# Side-chain swaps in a nanobody against a carrier domain-containing protein

The target is a carrier domain-containing protein from Streptosporangiales.

Target sequence: MAQPGSFTLDDLKEVMRACAGVTDSVDLDSDIADITFTDLGYDSLAVLEMAAKLQNHLGVVIPDDVAEQLPTPRALAEYVNVRLAA

Starting nanobody, numbered sequentially along the chain: QVQLVESGGGLVQPGGSLRLSCAASGFTISDYTSTWVRQAPGKGPEWIAVILASGVIVRTDSTKGRFTISRDNAKNTLYLQMTSLKPEDTALYYCAKLDEGSYPQLYRGPGTQVTVSS

Computed backbone of the complex, before any changes:
């Protein structure tokens, strides 16, 4: 229908909720944009799963090496927007 | 008026080095996510390196260790240092800033040609 807009932090939180996190106790409703994935309880495998879901859903390319360089939700969302930009 | 102007391209032999510059005007380069992209004839764009507004630098596997993005905020200029150049690096290189308005767009410069040939 309508063309999707910018990829937002709220869009990323939906993906984060869908990933196998360390615990269900992570409060993704709080201001988490600049908290590292490690401090949020996501290990490196969870981040790679997150990146894989983004690639599949959005048709963007996020190589494993790139995903490992993105320490926070804000950084990942910013990178996704770089890849979505036409 | 927003403008990005690349320079520093040219003809270089395999194994050589070049430093590309991207002079920004009309905006503060450090306020935006910026990227270097290359496009070889008949191929789609290839993202080389990104410096996020947060300051995080991301490089691709294919150029990791050979290409380094940096920013000089006092000169409002983005750089791409290239070393160990190979013929497959031949492309038009351009810098861009991310504009996230209603949808993500890259505002790009005209680019600078890099040709790696013996």
């Amino acid at each position: 229908m309508a063309q999707p807009g910018s990829f937002t932090l709220d869009d990323l939180k939906e993906v984060m909720r869908a990933c196998a996190g360390v615990t269900d106790s992570v409060d993704l409703d709080s201001d988490i944009a600049d908290i590292t994935f490690t401090d949020l309880g996501y290990d490196s495998l969870a981040v790679l799963e997150m990146a894989a879901k983004l690639q599949n859903h959005l048709g963007v390319v996020i190589p494993d090496d790139v995903a490992e360089q993105l320490p926070t939700p804000r950084a990942l969302a910013e990178y996704v927007n770089v890849r979505l930009a036409a | 008026q927003v403008q990005l102007v690349e320079s520093g391209g040219g003809l270089v032999q395999p194994g050589g080095s070049l430093r590309l510059s991207c002079a920004a005007s009309g905006f503060t380069i450090s306020d935006y996510t910026s990227t270097w992209v290359r496009q070889a004839p008949g191929k789609g764009p290839e993202w080389i390196a990104v410096i996020l507004a947060s300051g995080v630098i991301v490089r691709t596997d294919s150029t990791k260790g050979r290409f380094t993005i940096s920013r000089d905020n006092a000169k409002n200029t983005l750089y791409l240092q290239m070393t160990s150049l190979k013929p497959e690096d031949t492309a038009l290189y351009y810098c861009a800033k991310l504009d996230e308005g209603s949808y993500p767009q890259l505002y790009r410069g005209p680019g600078t040609q890099v040709t790696v040939s013996s």

All structures and outcomes here are computed predictions, and none has been tested by experiment.

## CDR3 and CDR1 along the target's C-terminal helix

Round 1 puts histidine in place of the binder's Gln105, in CDR3, and predicted affinity is essentially unchanged. Either side chain only grazes target Ala85, so the starting design remains the incumbent.

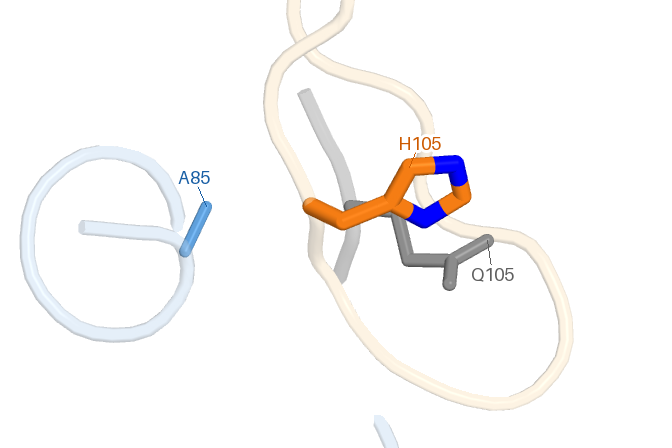
Histidine in place of Gln105 beside target Ala85, with the old side chain gray, the new one orange and the target blue. Throughout, dashed lines are the polar contacts of just the one model drawn; the discussion ignores those that don't recur across predictions.

Round 2 tries serine in place of Thr33, in CDR1, a swap that is expected to help. Threonine rests against target Val82, whereas serine only brushes target Glu78 and Val82. Elsewhere, binder Leu52 gains contact with target Tyr79, and binder Pro104 loses target Asn81. Removing a methyl group may let neighboring side chains settle better against the helix. Ser33 is carried forward.

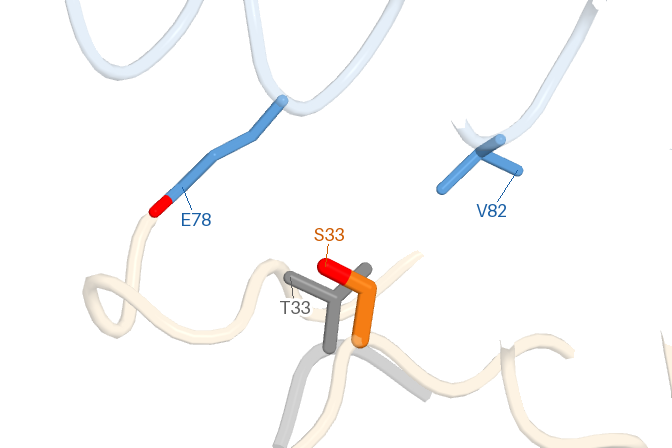
Serine in place of Thr33, with target Glu78 and Val82.

With tyrosine in place of Leu98, in CDR3, round 3 leaves predicted affinity about level. The ring keeps leucine's contacts with target Asn81 and Val82 and also reaches Ala85. However, binder Val50, Val58 and Pro104 lose target Val82, Tyr79 and Ser6, respectively, which may cancel the gain. Leu98 stays.

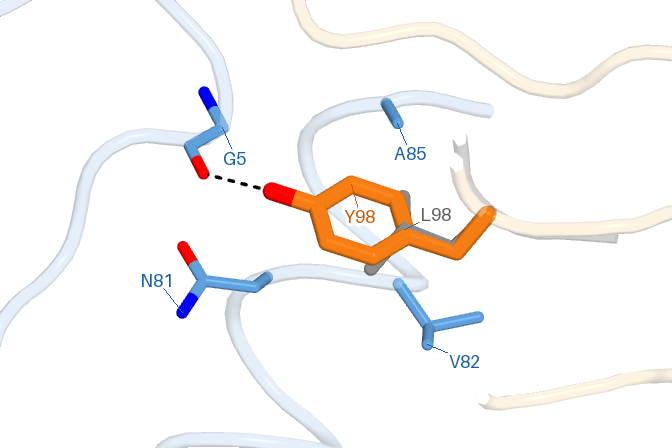
Tyrosine in place of Leu98, with target Gly5, Asn81, Val82 and Ala85.

Round 4 returns to histidine in place of Gln105, now alongside Ser33, and the predicted effect is neutral. Both residues again merely skim target Ala85, and glutamine is retained.

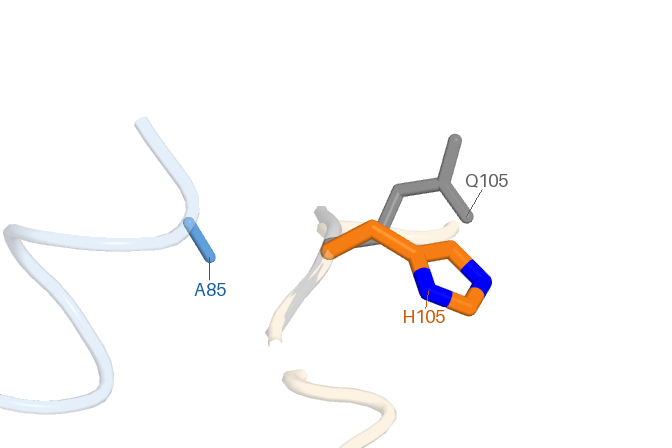
Histidine in place of Gln105, with target Ala85.

## CDR2 and the middle of the interface

In round 5, aspartate goes in place of Ser54, in CDR2, and predicted affinity falls sharply. Serine hydrogen-bonds to target Glu78, with backbone as well as side-chain bonding, while the variant cannot be placed reliably on the target. Repulsion between neighboring carboxylates is a likely cause. The incumbent keeps Ser54.

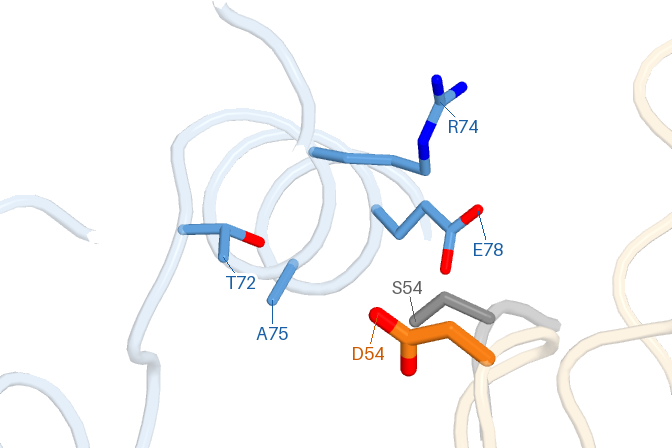
Aspartate in place of Ser54, with target Thr72, Arg74, Ala75 and Glu78.

Round 6, with asparagine in place of Val58 in CDR2, is expected to hurt badly. Valine nestles among target Val66, Gln69, Leu70 and Tyr79, and no dependable binding mode emerges with asparagine. This largely hydrophobic patch probably cannot repay a polar amide for the water it must shed. The swap is dropped.

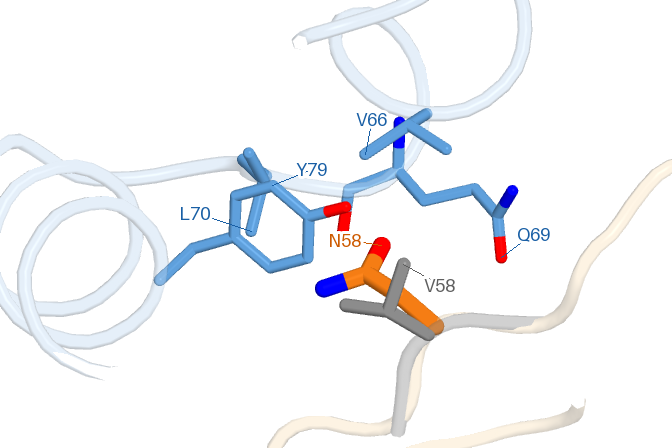
Asparagine in place of Val58, laid onto the earlier design's pose, with target Val66, Gln69, Leu70 and Tyr79.

Glutamine in place of Arg59, the next CDR2 residue, makes little difference to predicted affinity in round 7. Both form a backbone hydrogen bond with target Gln69, which may explain why the side chain matters little. Binder Val58 loses contact with target Tyr79 at no evident cost, and the incumbent stands.

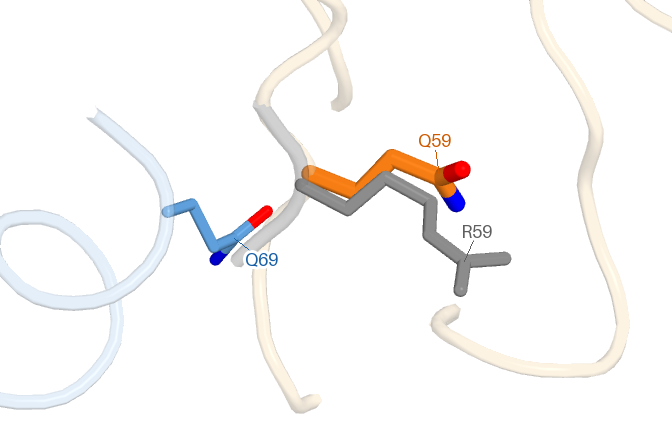
Glutamine in place of Arg59, with target Gln69.

Round 8 introduces proline in place of Leu52, also in CDR2, and predicted affinity falls steeply. Leucine lies across target Ala75, Glu78 and Tyr79, but the variant has no convincing bound arrangement. Proline lacks leucine's reach and restricts the backbone, so it may both vacate this surface and distort the loop. Leu52 is kept.

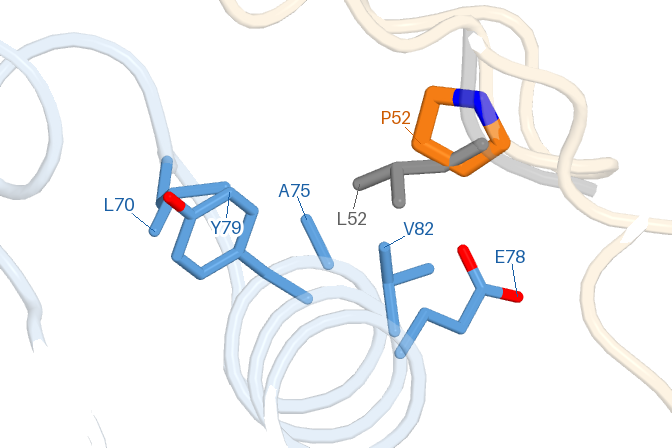
Proline in place of Leu52, laid onto the earlier design's pose, with target Leu70, Ala75, Glu78, Tyr79 and Val82.

For round 9, alanine in place of Leu98 in CDR3 brings a large fall in predicted affinity. Leucine covers target Asn81 and Val82, and with alanine the complex is no longer modelled with confidence. Since tyrosine is tolerated here, the position seems to need enough bulk to reach the helix. Leucine remains.

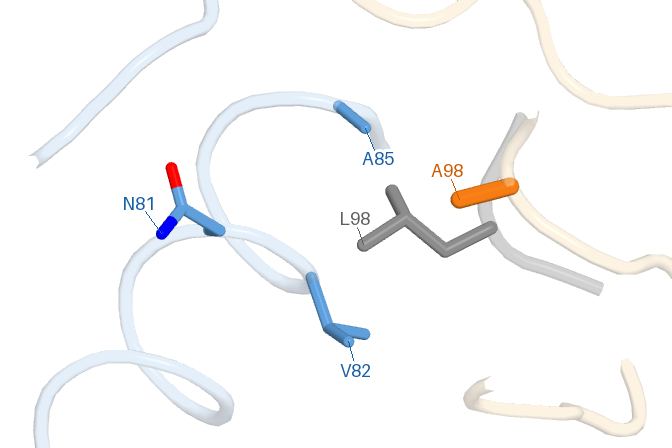
Alanine in place of Leu98, with target Asn81, Val82 and Ala85.

## The margins of CDR2 and CDR1

Round 10 sets histidine in place of Ile57, in CDR2, and predicted affinity rises. Each residue makes only glancing contact with target Gln69, so the contacts do not explain the gain. His57 joins Ser33 in the incumbent.

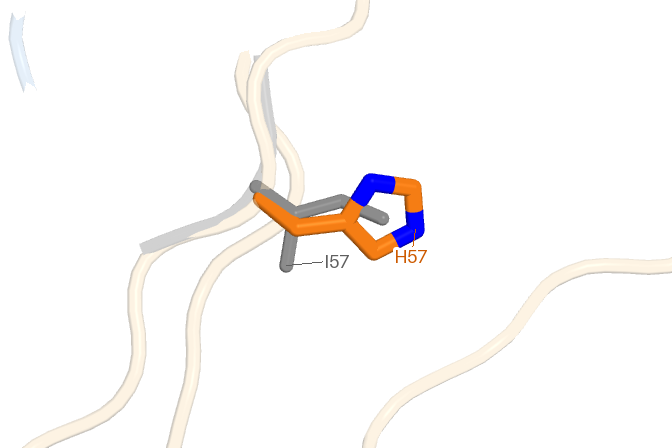
Histidine in place of Ile57, with no target residue near enough to be drawn.

Histidine in place of Ala53, the CDR2 swap of round 11, is expected to hurt. Alanine scarcely meets target Glu78, whereas histidine forms a backbone hydrogen bond with it. Accommodating the larger ring may cost more than that bond returns, although the contacts show no such penalty. Ala53 stays.

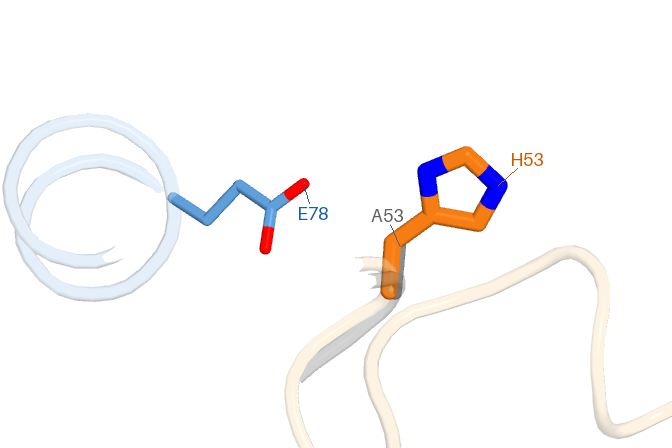
Histidine in place of Ala53, with target Glu78.

Round 12 puts valine in place of Ser34, in CDR1, and this is expected to help. Neither residue touches the target consistently. Elsewhere, the binder's framework Trp47 gains target Tyr79 and its Leu106 gains target Ala86, while its Val58 loses target Val66. The benefit is presumably indirect, perhaps because valine suits a β-strand and firms up the nanobody beneath its binding surface. Val34 is carried forward.

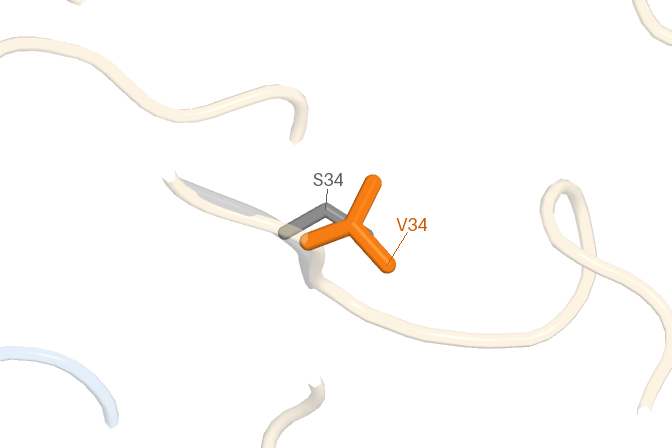
Valine in place of Ser34, with no target residue near enough to be drawn.

## CDR3 and CDR2 against the target's loops

In round 13, glutamate in place of Ser102, in CDR3, leaves predicted affinity about where it is. Serine lightly touches target Pro4, Gly5 and Ser6, while glutamate makes a hydrogen bond from its main chain to that of Ser6. Binder Gly101 also gains a backbone hydrogen bond to target Ser6, and binder Tyr103 gains contact with target Pro4 and Gly5. These additions may count for little because they involve a possibly mobile N-terminal segment. The incumbent is unchanged.

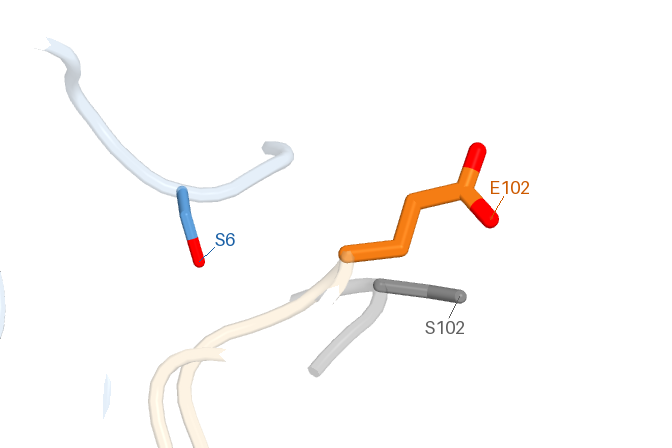
Glutamate in place of Ser102, with target Ser6.

Round 14 tests methionine in place of Pro104, in CDR3, and predicted affinity falls. In the incumbent, proline sits against target Ser6, Asn81, Leu84 and Ala85. Methionine keeps Ser6 and Asn81 and adds target Gly5, but gives up Leu84 and Ala85. Binder Glu100 also loses its backbone hydrogen bond to target Ser6 and its contact with Asn81. The rigid ring plausibly holds CDR3 against the helix, and it is retained.

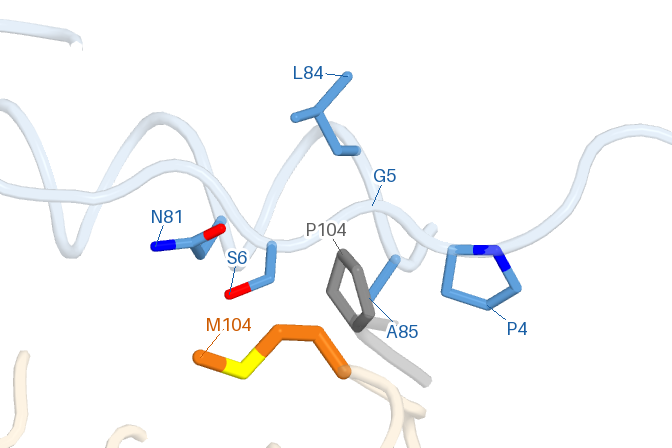
Methionine in place of Pro104, with target Pro4, Gly5, Ser6, Asn81, Leu84 and Ala85.

Tyrosine in place of Glu100, in the same loop, is expected to hurt in round 15. Glutamate contacts target Asn81 and has a backbone hydrogen bond to target Ser6. Tyrosine leans on both residues but lacks the bond, which may account for the decline. Glu100 stays.

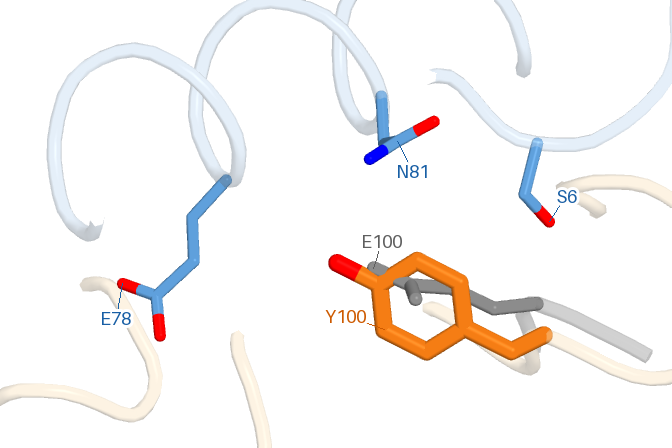
Tyrosine in place of Glu100, with target Ser6, Glu78 and Asn81.

Round 16 puts glutamate in place of Val56, in CDR2, and predicted affinity falls a long way. Valine fits against target Pro71 and Ala75, whereas the variant yields no trustworthy placement. A charged group is probably ill suited to this small nonpolar patch, and the swap is not kept.

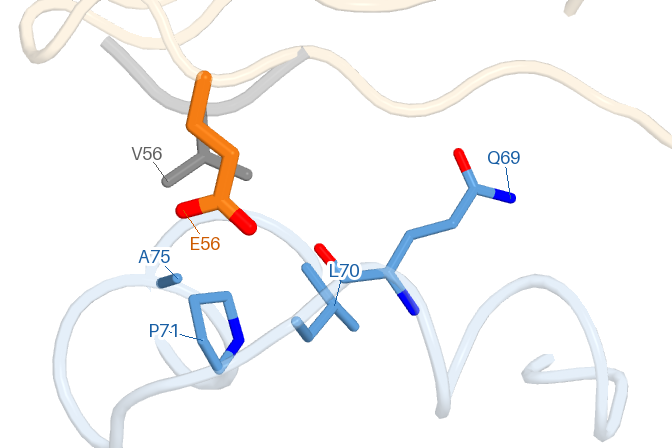
Glutamate in place of Val56, laid onto the earlier design's pose, with target Gln69, Leu70, Pro71 and Ala75.

## The interface as a whole

The best design overall has serine in place of Thr33, valine in place of Ser34 and histidine in place of Ile57. Its predicted binding is far better than that of the start, and its interface is modelled with moderate confidence.

Final nanobody: QVQLVESGGGLVQPGGSLRLSCAASGFTISDYSVTWVRQAPGKGPEWIAVILASGVHVRTDSTKGRFTISRDNAKNTLYLQMTSLKPEDTALYYCAKLDEGSYPQLYRGPGTQVTVSS

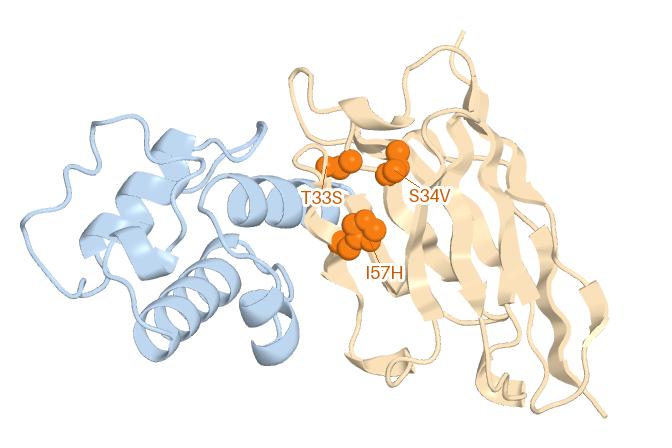
The whole final complex, with the target pale blue, the binder pale orange and the side chains that differ from the start as orange spheres.

The predictions favor a largely hydrophobic binder face along the target's C-terminal helix and the stretch before it. Binder Leu52, Val56 and Val58 supply nonpolar side chains around target Pro71, Ala75 and Tyr79, while position 98 needs bulk, from leucine or tyrosine, over target Asn81 and Val82. Binder Trp47, Val50 and Leu106 extend this face, though no swap tests them.

Around that face, the predictions favor binder Ser54 as a neutral hydrogen-bond partner for target Glu78, binder Glu100 with its backbone bond to target Ser6, and binder Pro104 against the end of the helix. They also prefer the binder's Ser33, Val34 and His57 despite little or no direct contact, and are indifferent to the swaps tried at 59, 102 and 105. The choices to avoid in the binder are acidic residues at 54 and 56, asparagine at 58, proline at 52 and alanine at 98, followed by the smaller predicted costs of histidine at 53, tyrosine at 100 and methionine at 104.